A proline in an exposed loop is the landmark of this site on a GIY-YIG domain-containing protein from the Microgenomates group. A strand and two helices supply much of the surrounding surface.

Target sequence: MSWYLYITRCADGSLYTGITKNLVRRIREHNTDNKLGAKSLRYRRPVALAYYESFATQSEAARREKSIKRWTRKYKLKLIEGFILKNSC

Starting binder, a 91-residue miniprotein: DEIKAMLYVGMMLEGRPVPVEKAAKVFSNLSDKEIDEQVRFIKLYSKKSKKAKKNAKKSSKRNLKYAKKNLSPEDAKGFIKFLEKVLKEVQ

Computed backbone of the complex, before any changes:
Amino acid sequence: MSWYLYITRCADGSLYTGITKNLVRRIREHNTDNKLGAKSLRYRRPVALAYYESFATQSEAARREKSIKRWTRKYKLKLIEGFILKNSC
Amino acid sequence: DEIKAMLYVGMMLEGRPVPVEKAAKVFSNLSDKEIDEQVRFIKLYSKKSKKAKKNAKKSSKRNLKYAKKNLSPEDAKGFIKFLEKVLKEVQ
């Protein structure tokens, strides 16, 4: 069972970072469910998956989440760009 | 596969090139329900972003032409179905 760190690109162009055990369900919740989706995303949705990493444990994913949340937008975009290039080949 | 499909859809909305051969393989493994969910997502995103709407339509036209020309119908069936639904439903 894997934990995911993910970054979404919101409809307003902003970035959102989170963790989850079920990436597909969590993105669906953010986009479709006013109760289960993040409150901070309510007026920024829909959100599109831009980045993910898998981890064996919640603690590892949470540590990564805490680190990335402190990053500037510029550094988050660099992370996303490298990931997209890797997955485009 | 559904995670990869979401990633490729995100690329389309950003106007980025999609690896059509890989996307065709991923979408061939999706159910019709999963394909419809991706179409619904693009429709929702397009209502909120005119730039993303333009990007998705352009990408769908380009990728559809490529897939029909270069891939067997059997290998590309799911992806072609997806792209045709996007072009029909995203106006």

All structures and binding changes here are a computer model's predictions, not laboratory observations. Each candidate carries changes to the binder and is compared with the baseline, the best design so far.

What happens with phenylalanine in place of Met11, in the binder's first helix? Predicted affinity rises, and this candidate becomes the baseline. Methionine lies against the target's Ile84 and Asn87; the ring keeps both and adds Ser88. A broad, rigid side chain probably covers this helical surface better.

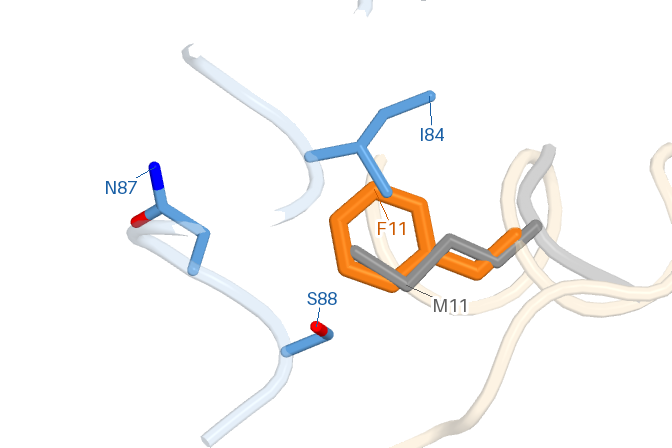
Phenylalanine in place of Met11 by the target's Ile84, Asn87 and Ser88, with the old side chain gray, the new orange and the target blue. Only one of the repeated predictions is pictured each time, with dashes for its possible hydrogen bonds; the discussion ignores those that don't recur across predictions.

How does a candidate fare with isoleucine in place of Leu13, lysine in place of Glu14 and alanine in place of Phe41? It suffers a large predicted loss. Phe41, in the third helix, spans the target's Asn31, Pro46, Val47 and Ala48, which alanine cannot reach. Lys14 turns a salt bridge with the target's Arg9 into a meeting of like charges, while position 13 stays marginal. Either lost interaction could contribute.

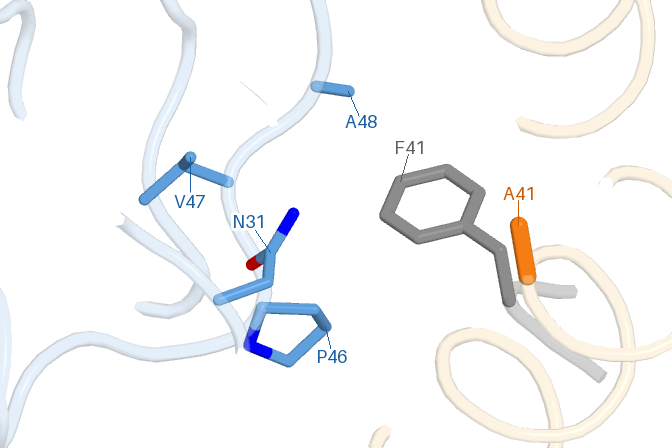
Alanine in place of Phe41, with the target's Asn31, Pro46, Val47 and Ala48.

What about leucine in place of Lys48, in the third helix? Predicted affinity falls. Lysine rests on the target's Ala11 and Pro46, whereas leucine trades Ala11 for Arg45. The binder's Tyr45 also loses its hydrogen bond to the backbone of the target's Cys10, suggesting that lysine helps seat this helix.

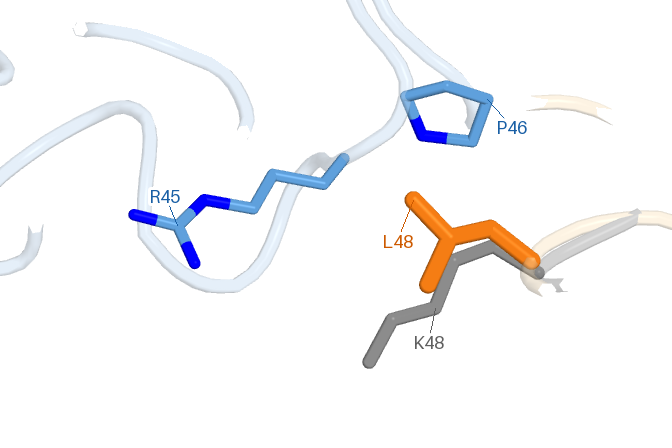
Leucine in place of Lys48, near the target's Arg45 and Pro46.

What follows from lysine in place of Glu2, valine in place of Ile3 and leucine in place of Tyr45? The candidate underperforms badly in silico. Leucine has no hydroxyl to bond with the target's Cys10 backbone, and of tyrosine's partners it keeps only Pro46, adding Asn31. Lys2 loosens its hold on the target's Val24, while Val3 keeps its contacts. Losing tyrosine is a plausible cause, though not isolated.

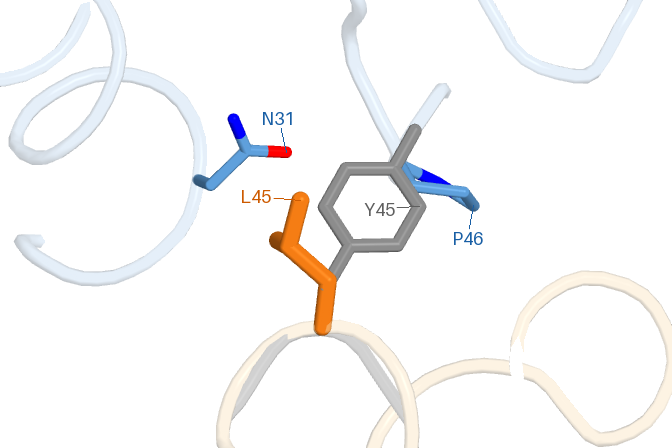
Leucine in place of Tyr45, with the target's Asn31 and Pro46.

Suppose the binder has leucine in place of Phe11, glutamate in place of Tyr45 and asparagine in place of Lys48? It is far less likely to bind, by the model, which finds no reliable arrangement for the pair. Two interface rings vanish at once, but there are no trustworthy new contacts from which to assign blame.

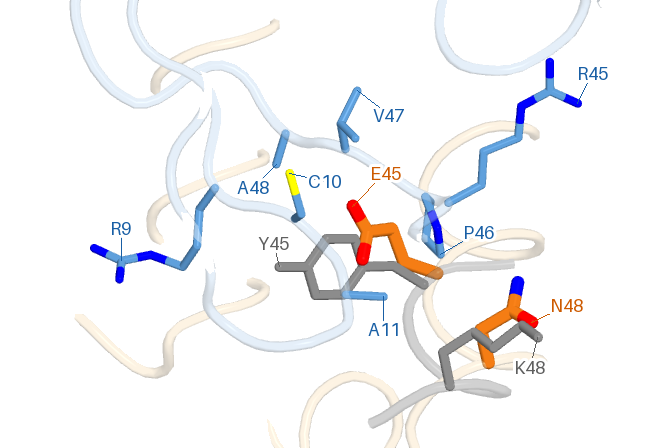
Glutamate in place of Tyr45 and asparagine in place of Lys48, with target residues including Cys10, Ala11 and Pro46.

What is the effect of phenylalanine in place of Leu13 and leucine in place of Glu37? Predicted affinity falls steeply. Position 13 still only grazes the target's Ala48, and uncharged Leu37, in the third helix, gives up a salt bridge to the target's Arg28. Either that loss or the bulkier ring may be responsible.

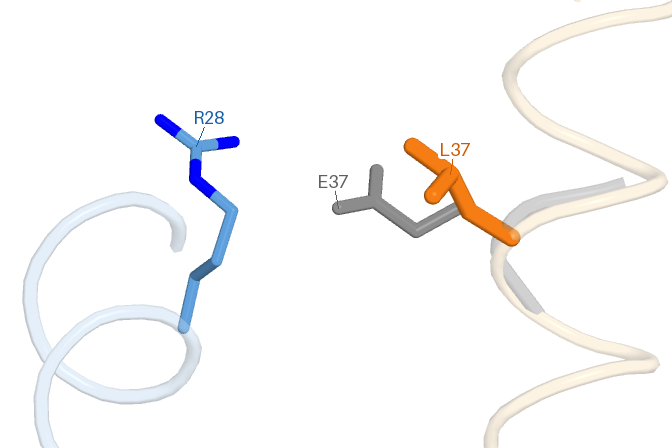
Leucine in place of Glu37, beside the target's Arg28.

And leucine in place of both Phe11 and Glu37? The result is a large predicted loss. Leu11 holds the target's Ile84 but releases Asn87 and Ser88, and the salt bridge to the target's Arg28 disappears. Hydrophobicity alone may not suffice at position 11, although the two changes cannot be separated.

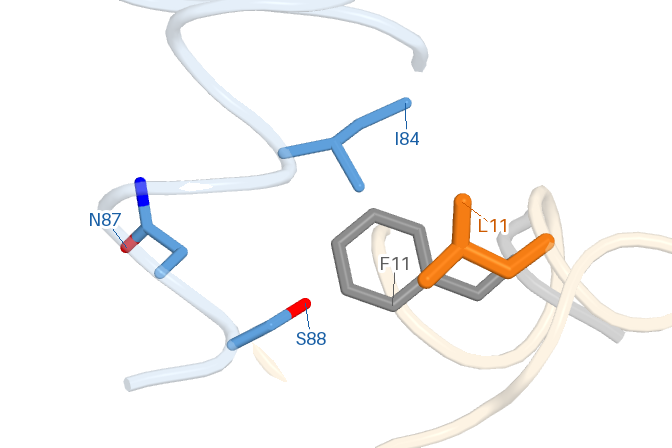
Leucine in place of Phe11, by the target's Ile84, Asn87 and Ser88.

Does lysine in place of Ser28, in the binder's second helix, make a difference? Predicted affinity is essentially unchanged, and the baseline stays. Neither side chain makes lasting contact with the target, which probably explains the indifference.

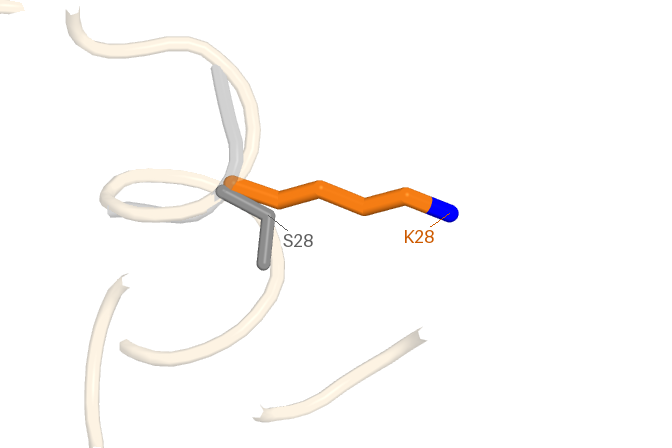
Lysine in place of Ser28, with no target residue close enough to draw.

What comes of glutamine in place of Pro17 and tryptophan in place of Phe41? The candidate underperforms by a wide margin in silico. Tryptophan leaves the target's Pro46, Val47 and Ala48 for Ile27 and Arg28, retaining Asn31, and the binder's Tyr45 loses its backbone hydrogen bond. Gln17, in a loop, gives up only a faint touch on the target's Ser88.

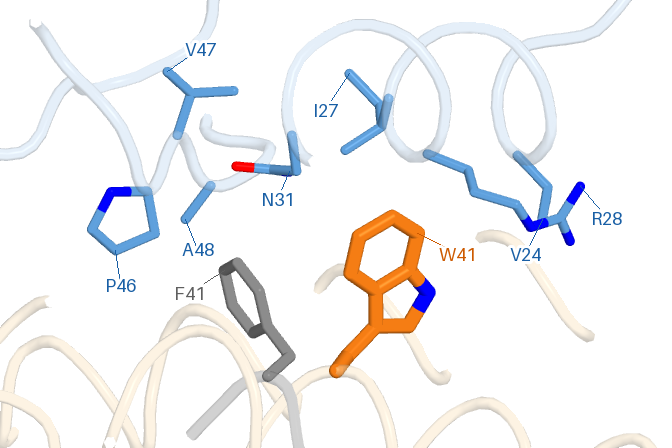
Tryptophan in place of Phe41, among target residues including Ile27, Arg28, Asn31 and Pro46.

How do aspartate in place of Lys4, isoleucine in place of Arg16 and proline in place of Leu44 work together? They bring a predicted loss. Position 4 switches its hydrogen bond from the target's Asn87 to Tyr52. Ile16 keeps the target's Ile84 but cannot pair with Glu81. Pro44 meets the target's Pro46, yet proline lacks an amide hydrogen and may strain the third helix.

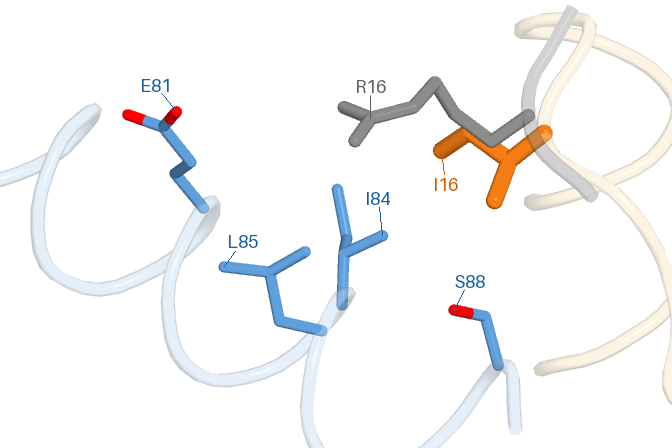
Isoleucine in place of Arg16, near the target's Glu81 and Ile84.

What of glutamate in place of Lys4 and lysine in place of Gly78? This candidate outperforms the baseline in silico, and both changes carry forward. The contacts do not explain why: Glu4 drops a hydrogen bond to the target's Asn87 and merely brushes Tyr52, while position 78 stays off the interface. Replacing glycine might steady the fifth helix.

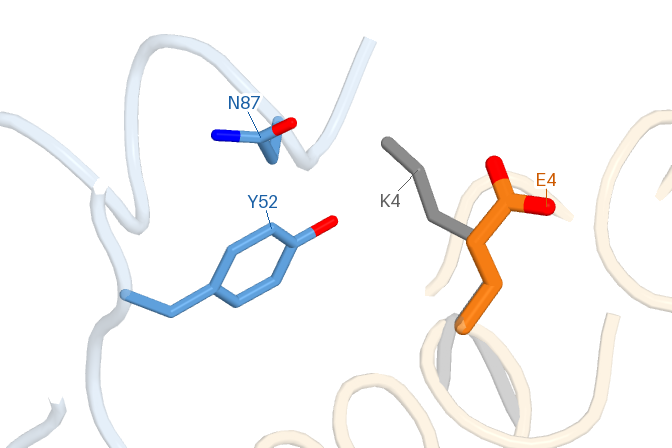
Glutamate in place of Lys4, with the target's Tyr52 and Asn87.

What happens with leucine in place of Ile3 and arginine in place of Phe11? Predicted affinity drops sharply. Leu3 adds the target's Val24 and Leu49 to Leu23 and Tyr52, but Arg11 only skims the target's Phe83 and Ile84. A flexible, charged side chain seems a poor substitute for a ring on this largely nonpolar patch.

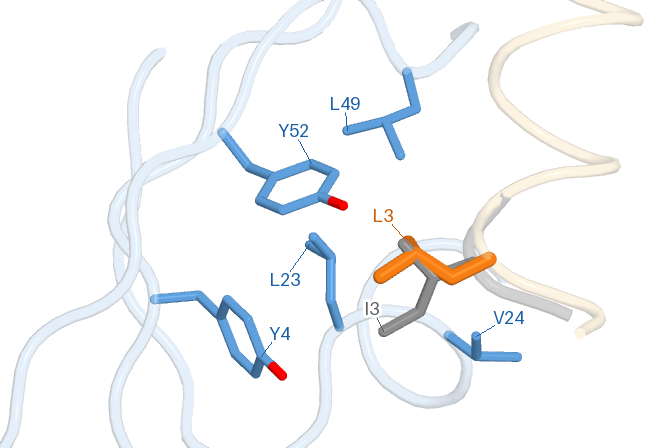
Leucine in place of Ile3, among the target's Leu23, Val24, Leu49 and Tyr52.

How does the binder take glutamate in place of Leu44 and aspartate in place of Lys48? It becomes much less likely to bind, by the model. Glu44 remains peripheral, and short Asp48 keeps the target's Pro46 but misses Ala11. The binder's Tyr45 loses its bonds to the target's Arg9 and Cys10 backbone, so the two acids may unseat the helix.

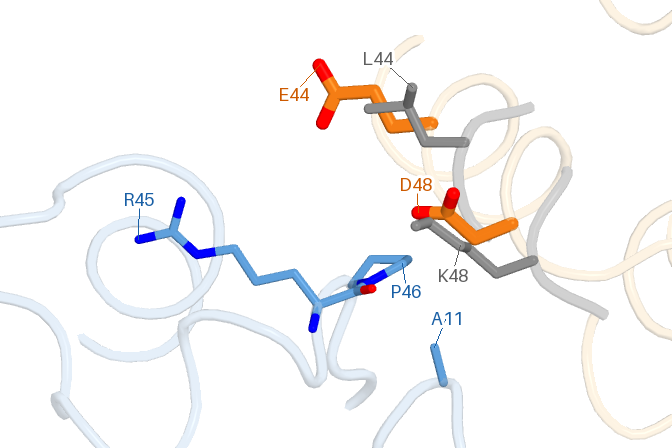
Aspartate in place of Lys48 and glutamate in place of Leu44, near the target's Ala11, Arg45 and Pro46.

What about arginine in place of Phe11 with glutamine in place of Glu37? A large predicted loss follows. Arg11 keeps only the target's Ile84, and neutral glutamine cannot form the salt bridge to the target's Arg28. This fits a preference for a ring at position 11 without isolating it.

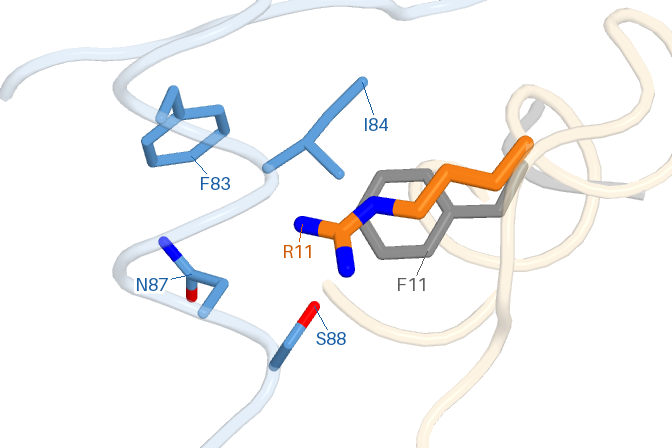
Arginine in place of Phe11, by the target's Phe83, Ile84, Asn87 and Ser88.

Where do isoleucine in place of Met6, alanine in place of Pro17 and phenylalanine in place of Leu44 lead? Predicted affinity falls. Ile6 keeps the target's Val24, Ile27 and Leu49, Ala17 stays marginal, and Phe44 settles against the target's Arg45 and Pro46. The changed residues lose no contacts, so they offer no clear explanation.

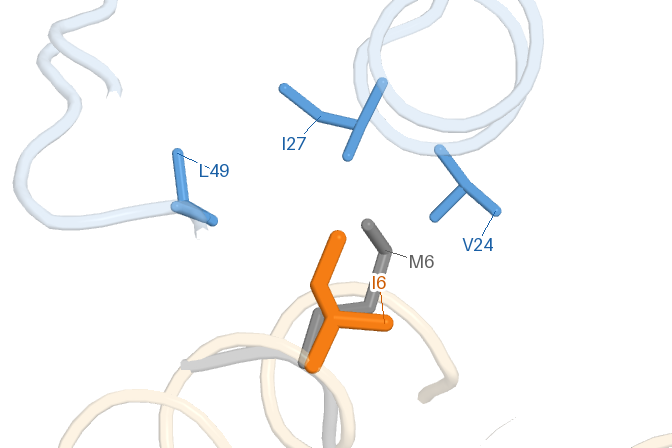
Isoleucine in place of Met6, with the target's Val24, Ile27 and Leu49.

What does tryptophan in place of Phe41 do alone? It causes a large predicted loss. The ring moves from the target's Pro46, Val47 and Ala48 to Arg28, Asn31 and Thr32. The binder's Tyr45 exchanges its backbone bonds with the target's Arg9 and Cys10 for one with Val47. Tryptophan appears too bulky for phenylalanine's niche.

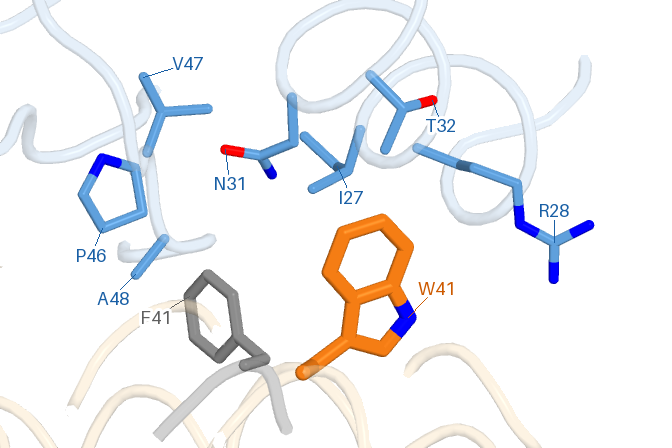
Tryptophan in place of Phe41, among target residues including Arg28, Asn31, Thr32 and Pro46.

How does a candidate fare with isoleucine in place of Ala5, alanine in place of Glu14 and glycine in place of Val20? It makes a predicted gain and becomes the baseline. Positions 5 and 20 make no steady contact, and Ala14 surrenders the salt bridge to the target's Arg9. Elsewhere, the binder's Leu7 gains the target's Leu49, while the binder's Glu37 loses its bridge to the target's Arg28. The cause is unclear, but neither bridge seems essential.

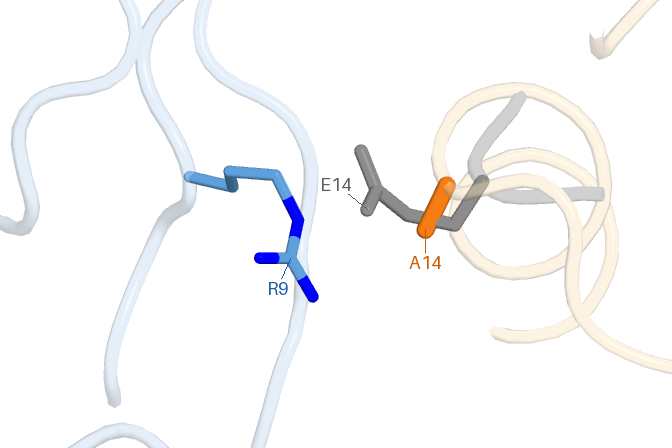
Alanine in place of Glu14, beside the target's Arg9.

What results from tyrosine in place of Leu7, glutamine in place of Ala14 and histidine in place of Pro17? Predicted affinity falls a long way. Tyr7 keeps the target's Leu49 but abandons Phe83 and Asn87 for Ala50 and Tyr52. Gln14 also meets the target's Ala50, His17 loses touch, and the binder's Arg16 leaves the target's Glu81 and Ile84. The larger residues may force the first helix to shift.

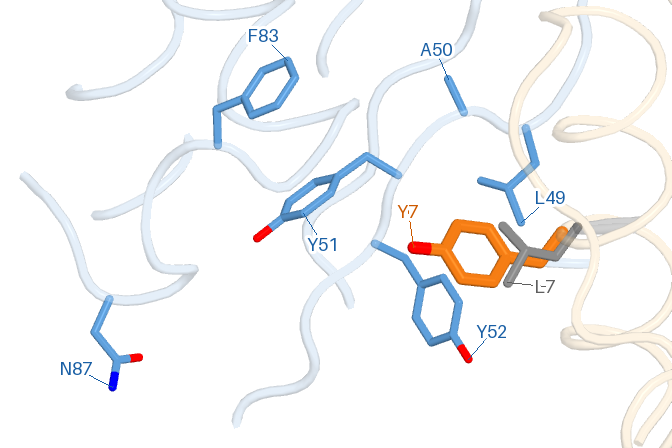
Tyrosine in place of Leu7, among target residues including Leu49, Ala50, Tyr52 and Phe83.

And glutamate in place of Arg16? The candidate performs about level in silico, so the baseline stands. The salt bridge to the target's Glu81 goes while contact with Ile84 persists, suggesting that charge matters little at this loop position.

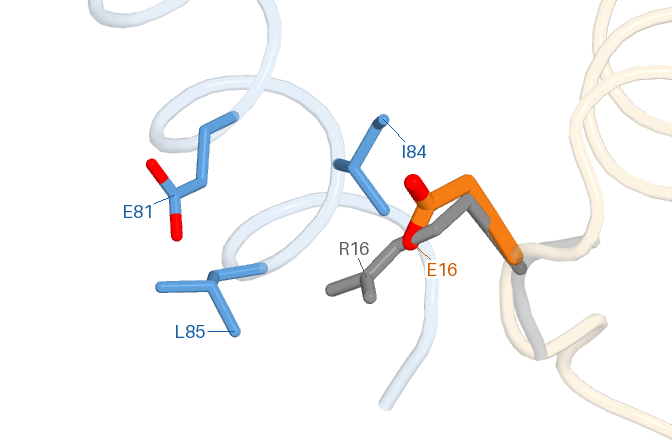
Glutamate in place of Arg16, near the target's Glu81, Ile84 and Leu85.

The best design overall carries Glu4, Ile5, Phe11, Ala14, Gly20 and Lys78. Its interface is confidently modelled, and its predicted affinity is far above that of the start.

Final sequence: DEIEIMLYVGFMLAGRPVPGEKAAKVFSNLSDKEIDEQVRFIKLYSKKSKKAKKNAKKSSKRNLKYAKKNLSPEDAKKFIKFLEKVLKEVQ

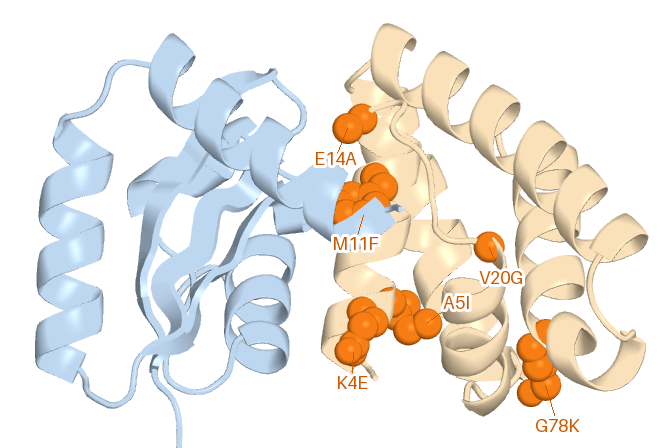
The final complex, with the target pale blue, the binder pale orange and side chains that differ from the start as orange spheres.

The predictions favor a binder with well-fitted rings on two helices. The clearest cases are Phe11, over the target's Ile84, Asn87 and Ser88, and Phe41, on the target's Pro46, Val47 and Ala48. Beside the latter, they favor Tyr45, bonded to the target's Arg9 and Cys10 backbone, and a long lysine at 48 reaching the target's Ala11. The binder's nonpolar Ile3, Met6 and Leu7 cover the patch around the target's Leu23, Val24 and Leu49, though these and Tyr45 are never changed alone.

The predictions disfavor tryptophan at binder position 41 and leucine at 48. Less certainly, they disfavor leucine or arginine at 11, tyrosine at 7, alanine at 41, acids at 44 and 48, and replacing Tyr45. Glu37 is worth keeping, since every candidate lacking it has a predicted loss, albeit alongside another change. Otherwise, the model appears to value side-chain shape and backbone hydrogen bonds above the salt bridges at the edge of this site.